# Reading a nanobody interface on a DUF5611 protein

The starting design is a nanobody that sets all three of its CDR loops against a DUF5611 domain-containing protein from Thermoplasmata.

Target sequence: MREYKIKKGHNVDLQDLVHKYFGVKGDVEKGFKFNAGAIGIVFIQKKGSSLFIDVEPSREKCSDFSVIRKWNDFLFEATGKTAKERKKELTKI

Starting nanobody: QVQLQESGGGLVQAGGSLRVSCAASGRTDRIFTMAWFRQAPGKEREFLAAMFKFNIPKYGDSVRGRFTISRDYAKNSVDLQLDGLRPEDTAVYYCAAGLSYGFTVSEEEMDYWGQGTQVTVSS

Numbering is sequential along each chain, without an antibody scheme. The nanobody's Phe32, Phe52, Ile56 and Phe103 gather around Ile68 on a target helix, while its Phe54 reaches the target's Ile39, Val67 and Trp71. Further along, the nanobody's Tyr101 rests against target Asn72, and its Asp111 forms a salt bridge with target Lys87.

Every structure and outcome here comes from computation, with no laboratory measurement behind it. Each variant is built on the running best and compared with it, and its substitutions carry forward only if the modelled interface improves.

## Ser100Ala

Ser100Ala, in CDR3, leaves the modelled interface about as good as before. Both side chains only graze the target's Lys87, so the serine hydroxyl seems to contribute little.

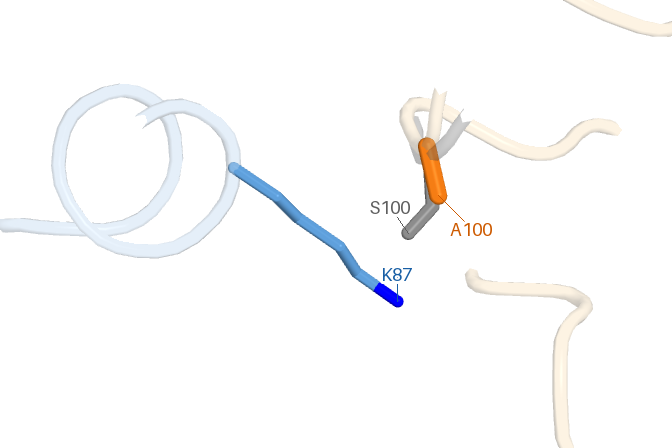
Ser100Ala beside target Lys87, with the old side chain gray, the new one orange and target residues blue. The close-ups each come from a single predicted structure, whose polar contacts are dashed; some don't hold up in repeat predictions, and the text doesn't count them.

## Phe32Arg and Phe54Ile

With Phe32Arg and Phe54Ile, the modelled interface deteriorates sharply, and the nanobody cannot be placed with confidence. Both rings lay against hydrophobic target side chains. Arginine brings a charge toward target Ile68 and isoleucine has less reach than phenylalanine, so either could be responsible.

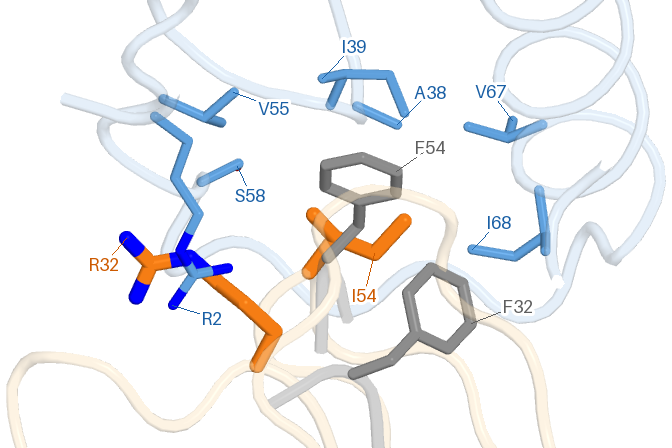
Phe32Arg and Phe54Ile near target Ile39, Val67 and Ile68.

## Phe32Glu and Phe54Tyr

Phe32Glu with Phe54Tyr is a poorer predicted binder, again without a reliable pose. Tyrosine keeps the ring at 54 but adds a hydroxyl, and glutamate is charged. The nonpolar surface may accommodate either polar group badly.

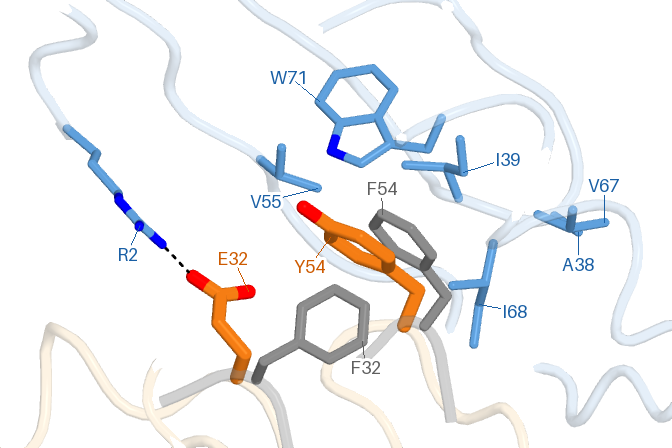
Phe32Glu and Phe54Tyr near target Ile39, Ile68 and Trp71.

## Phe52Ile and Ile56Lys

Phe52Ile and Ile56Lys, both in CDR2, make a much poorer predicted binder whose placement is uncertain. The original residues jointly covered the target's Phe65 and Ile68. Removing a ring and introducing a charge plausibly disrupts that hydrophobic cluster.

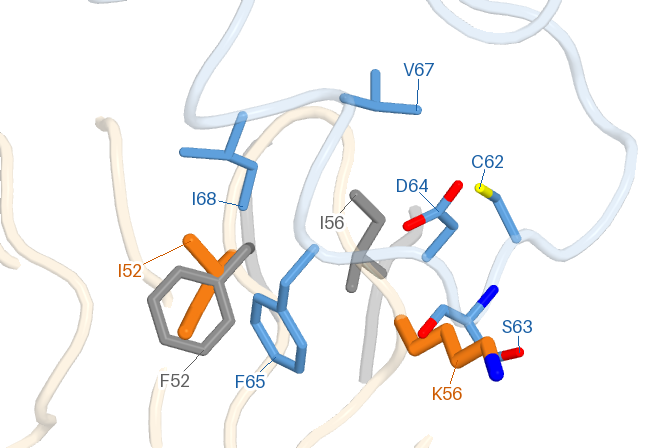
Phe52Ile and Ile56Lys, laid onto the earlier pose, near target Phe65 and Ile68.

## Tyr101Asn

Tyr101Asn improves the modelled interface and becomes the running best. The tyrosine packed against the target's Asn72 and Ala83, whereas asparagine hydrogen-bonds to Asn72 through both its backbone and its side chain. An amide can donate and accept hydrogen bonds, which probably suits this polar partner better than a bulky ring does. The nanobody's Asn55 also gains a bond to the backbone of target Arg59.

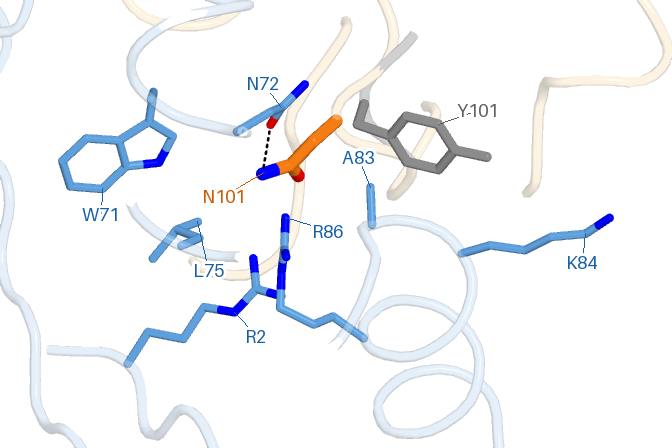
Tyr101Asn near target Trp71, Asn72 and Ala83.

## Phe103Ile and Asp111Leu

The modelled interface deteriorates badly under Phe103Ile and Asp111Leu, leaving no dependable pose. Phe103 lay on the target's Phe65, Ile68 and Arg69, and Asp111 paired with target Lys87. Leucine cannot form that salt bridge, a plausible cost, though the two effects cannot be separated.

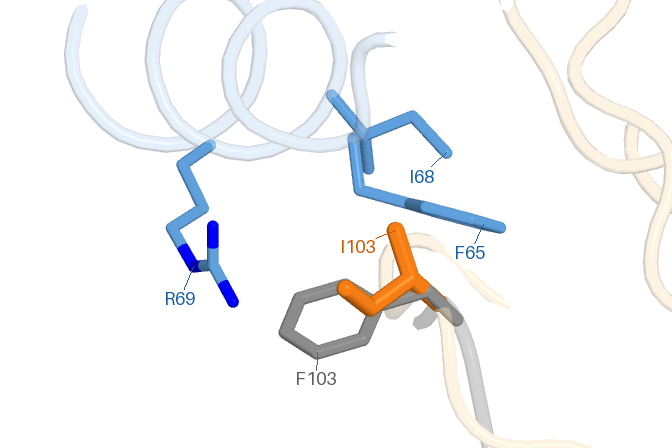
Phe103Ile, laid onto the earlier pose, near target Phe65, Ile68 and Arg69.

## Arg30Ser and Pro57Tyr

Arg30Ser with Pro57Tyr is neither a better nor a poorer predicted binder. Serine still touches the target's Leu90 but loses arginine's hydrogen bond to its backbone. Where proline made only glancing contact, tyrosine lies along target Lys61, Cys62 and Ser63 and forms a backbone bond with Cys62. The extra contacts bring no net gain, and both substitutions are dropped.

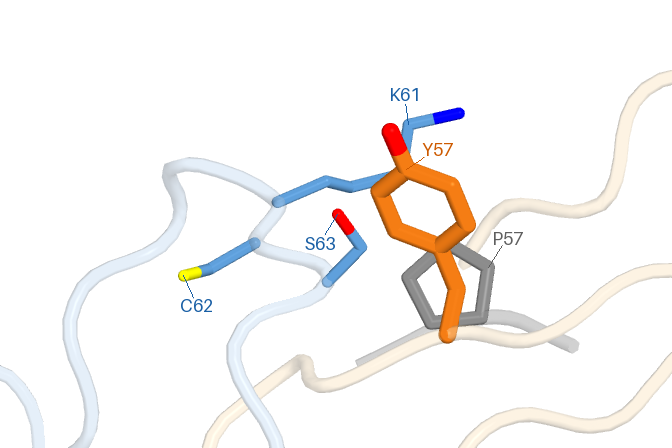
Pro57Tyr beside target Lys61, Cys62 and Ser63.

## Phe52Asn and Ile56Phe

Combining Phe52Asn and Ile56Phe gives a far poorer predicted binder with no trustworthy placement. A ring leaves one position and appears at another, but it evidently does not compensate. Asparagine may be too polar for the target's Phe65 and Ile68, or phenylalanine too large for the space at 56.

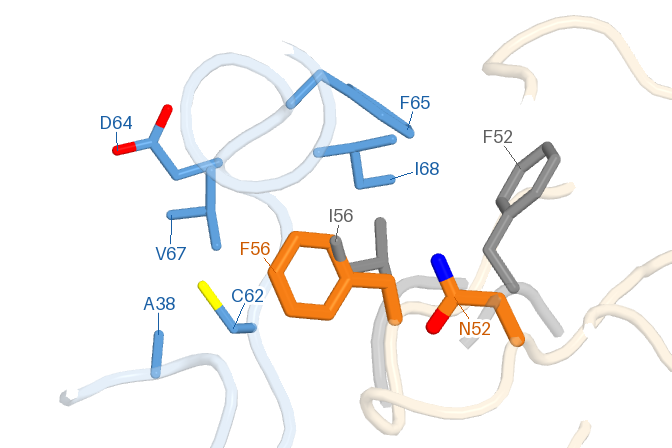
Phe52Asn and Ile56Phe near target Cys62, Phe65 and Ile68.

## Ile56Ala

Ile56Ala alone makes the modelled interface deteriorate severely, and the pose becomes uncertain. Isoleucine contacted the target's Cys62, Phe65 and Ile68. Alanine is nonpolar too, so the likely problem is the space that its lone methyl group leaves unfilled.

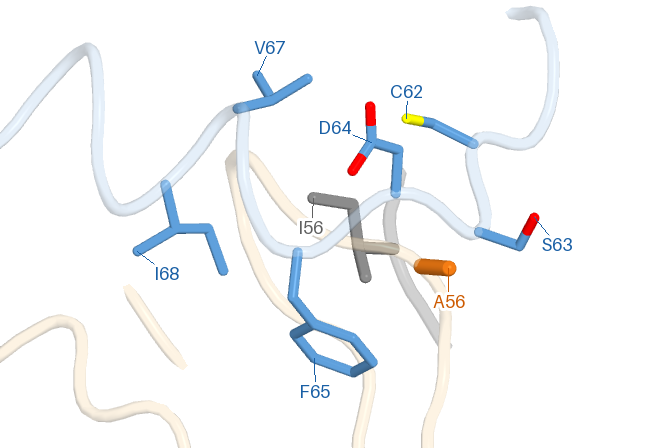
Ile56Ala, laid onto the earlier pose, near target Cys62, Phe65 and Ile68.

## Phe52Val and Pro57Phe

Phe52Val plus Pro57Phe is a much poorer predicted binder that lacks a reliable pose. Valine offers less surface to the target's Phe65 and Ile68. Since an aromatic residue at nanobody position 57 was tolerated earlier, suspicion leans toward the loss of Phe52.

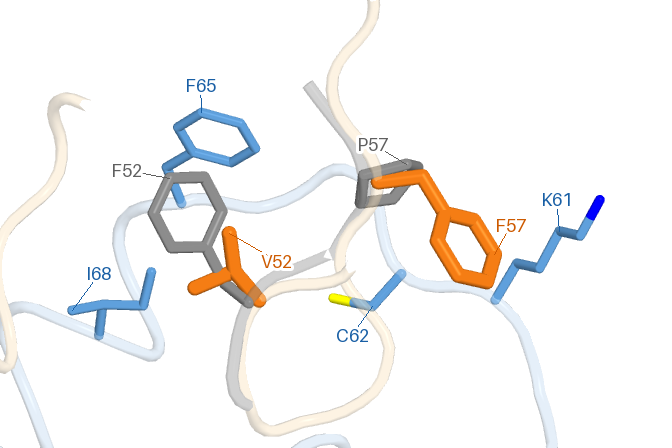
Phe52Val and Pro57Phe near target Cys62, Phe65 and Ile68.

## Phe52Gln and Ile56Leu

With Phe52Gln and Ile56Leu, the modelled interface deteriorates steeply and no convincing pose emerges. Glutamine brings a polar amide to the target's Phe65 and Ile68. Leucine matches isoleucine in size but branches differently, so it too could disturb the fit.

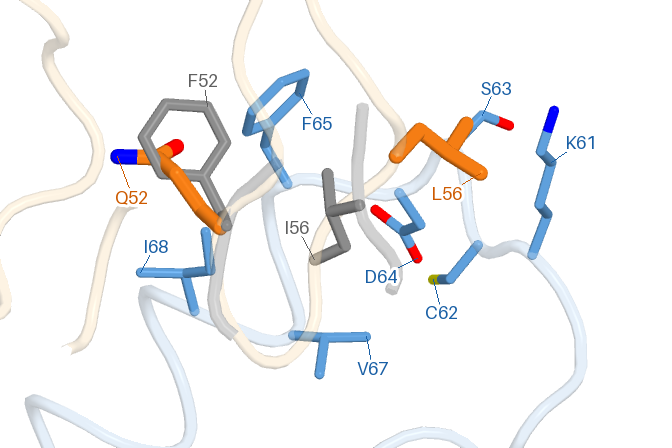
Phe52Gln and Ile56Leu, laid onto the earlier pose, near target Phe65 and Ile68.

## Phe54Leu and Asn101Lys

Phe54Leu and Asn101Lys yield a far poorer predicted binder, with its position unresolved. Leucine replaces the ring that spanned the target's Ile39, Val55, Val67 and Trp71. Long, charged lysine is also unlikely to reproduce asparagine's bonding to target Asn72, so both sites may suffer.

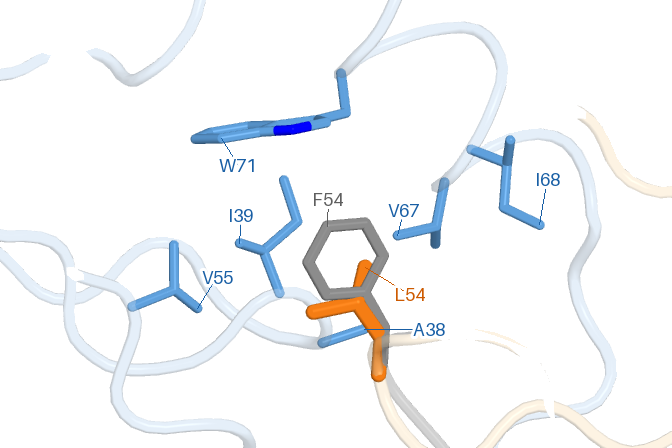
Phe54Leu, laid onto the earlier pose, near target Ile39, Val55 and Trp71.

## Ser100Ala and Phe103Val

Ser100Ala with Phe103Val is a better predicted binder, and both substitutions join the running best. Alanine, like serine, only brushes target Lys87. Valine keeps the ring's contacts with target Phe65 and Ile68 but gives up Arg69. Ser100Ala made no clear difference in the starting design, which hints that the compact valine helps, although the contacts do not show why.

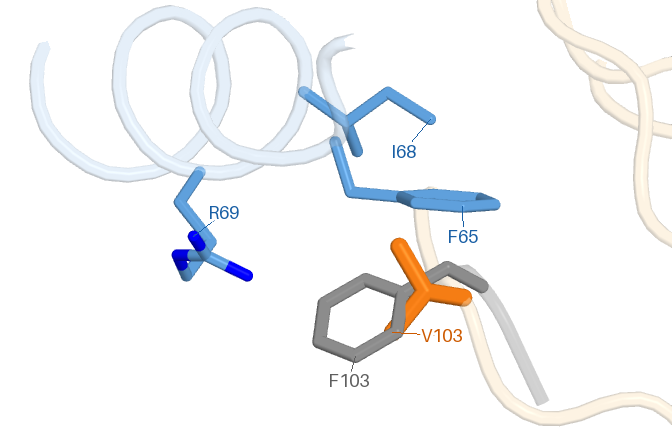
Phe103Val beside target Phe65, Ile68 and Arg69.

## Phe32Tyr and Ile56Thr

The modelled interface deteriorates heavily with Phe32Tyr and Ile56Thr, and the pose is no longer dependable. Each substitution puts a hydroxyl on a position that packed against target Ile68. Burying a hydroxyl without a bonding partner is generally costly.

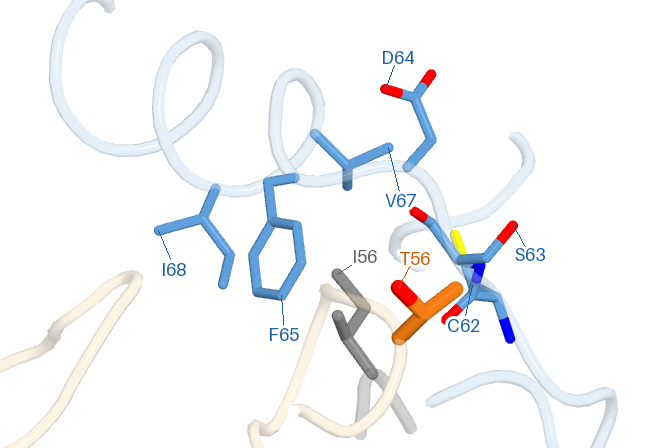
Ile56Thr, laid onto the earlier pose, near target Cys62, Phe65 and Ile68.

## Asn55Gly

Asn55Gly produces a much poorer predicted binder that cannot be placed reliably. The asparagine had been hydrogen-bonding to the backbone of a target loop at Arg59 and Glu60, while its own backbone bonded to target Cys62. Glycine removes the side chain and adds flexibility, probably loosening that attachment.

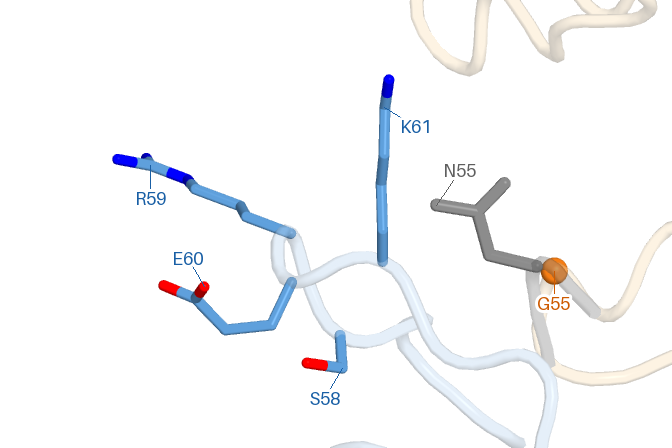
Asn55Gly near target Ser58, Arg59, Glu60 and Lys61.

## Ile56Thr

On its own, Ile56Thr makes a far poorer predicted binder, again with an uncertain pose. The earlier pairing therefore did not need Phe32Tyr to fall this far. Threonine branches as isoleucine does but is smaller and more polar, suggesting that the target's Cys62, Phe65 and Ile68 need fuller hydrophobic cover.

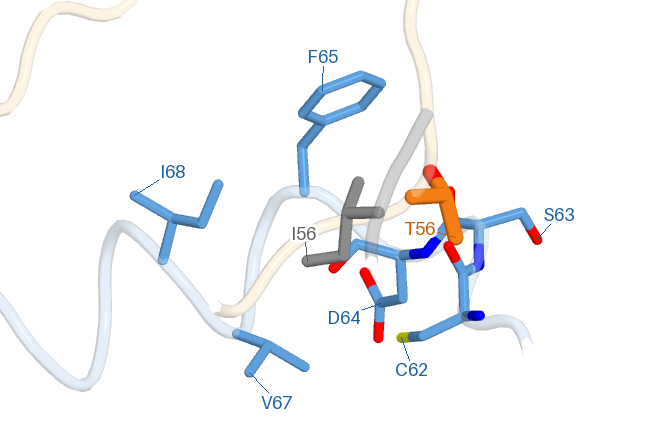
Ile56Thr, laid onto the earlier pose, near target Cys62, Phe65 and Ile68.

## Lys53Ala and Gly102Asp

The modelled interface improves with Lys53Ala and Gly102Asp, and the pair is carried forward. Lysine touched target Val55 and glycine skimmed target Asn72, but neither replacement makes a consistent contact.

Their neighbours shift instead. The nanobody's Phe54 trades target Val67 for Ile68, its Ile56 picks up Val67, and its Asn55 bonds to the backbone of target Ser58. The benefit may be an indirect settling of CDR2, and neither substitution can be credited alone.

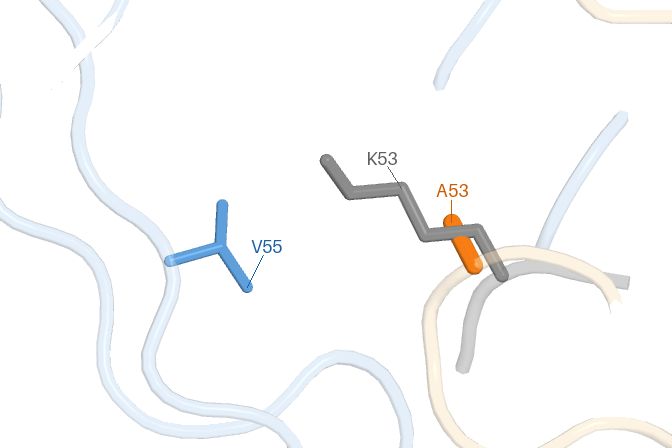
Lys53Ala beside target Val55.

## Lys58Asn and Asn101Leu

Lys58Asn with Asn101Leu is a much poorer predicted binder. Asparagine at 58 still touches target Phe65, as lysine did. Leucine gains packing against target Ile68 and Trp71 and keeps the backbone bond to Asn72, but the side-chain bond disappears. The nanobody's Leu99 also loses target Leu90. This fits a preference for an amide at 101, though Lys58Asn may contribute.

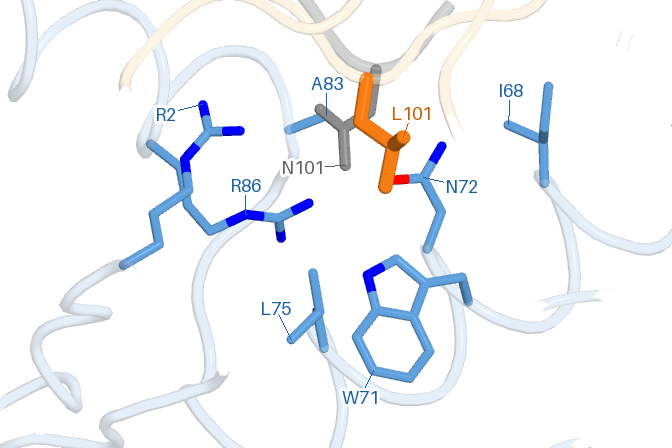
Asn101Leu near target Ile68, Trp71 and Asn72.

## Arg30Ser and Tyr59Phe

Arg30Ser and Tyr59Phe together improve the modelled interface, and both are kept. Serine again retains contact with target Leu90 without arginine's hydrogen bond. Tyrosine only grazed target Lys61, and phenylalanine has no regular partner. The contacts do not explain this gain.

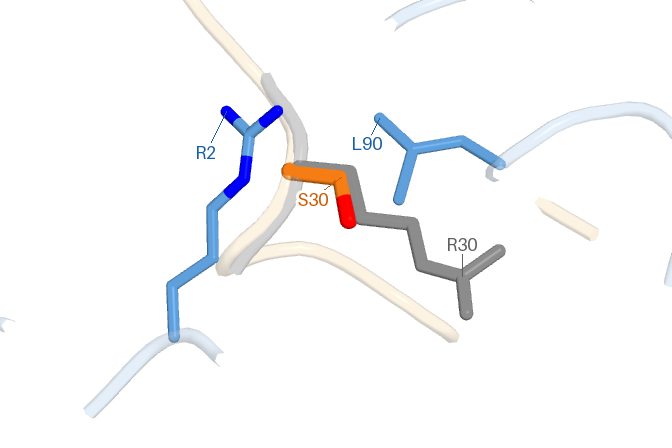
Arg30Ser near target Arg2 and Leu90.

## The resulting design

This variant is the best overall, carrying Arg30Ser, Lys53Ala, Tyr59Phe, Ser100Ala, Tyr101Asn, Gly102Asp and Phe103Val. It is a far better predicted binder than the start, although confidence in its modelled interface is only moderate.

Final nanobody: QVQLQESGGGLVQAGGSLRVSCAASGRTDSIFTMAWFRQAPGKEREFLAAMFAFNIPKFGDSVRGRFTISRDYAKNSVDLQLDGLRPEDTAVYYCAAGLANDVTVSEEEMDYWGQGTQVTVSS

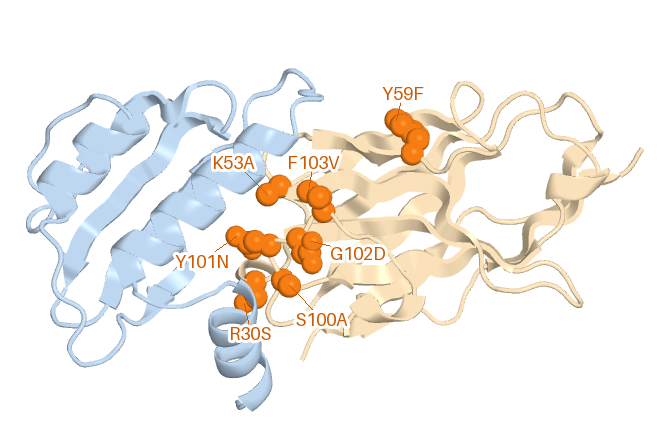
The final complex, with the target pale blue, the nanobody pale orange and side chains that differ from the start shown as orange spheres.

## What this target wants from a binder

The predictions favor close hydrophobic cover of the target's Phe65, Ile68 and Trp71. Nanobody Ile56 has the clearest support, since either alanine or threonine there is very costly. Phenylalanines at 32, 52 and 54 also look worth keeping, though they were only changed in pairs of substitutions. At 103, a small valine serves well.

Around that patch, the models favor specific polar partners: nanobody Asn55 for the target's loop backbone from Ser58 to Cys62, and Asn101 for target Asn72. The salt bridge from nanobody Asp111 to target Lys87 appears useful but was never tested alone. Nanobody positions 30, 53, 59, 100 and 102 have more latitude.

The predictions argue against putting charges or hydroxyls into the hydrophobic cluster, shrinking Ile56, or trading away the two asparagines' hydrogen bonds. They also caution against judging a substitution simply by the contacts it adds.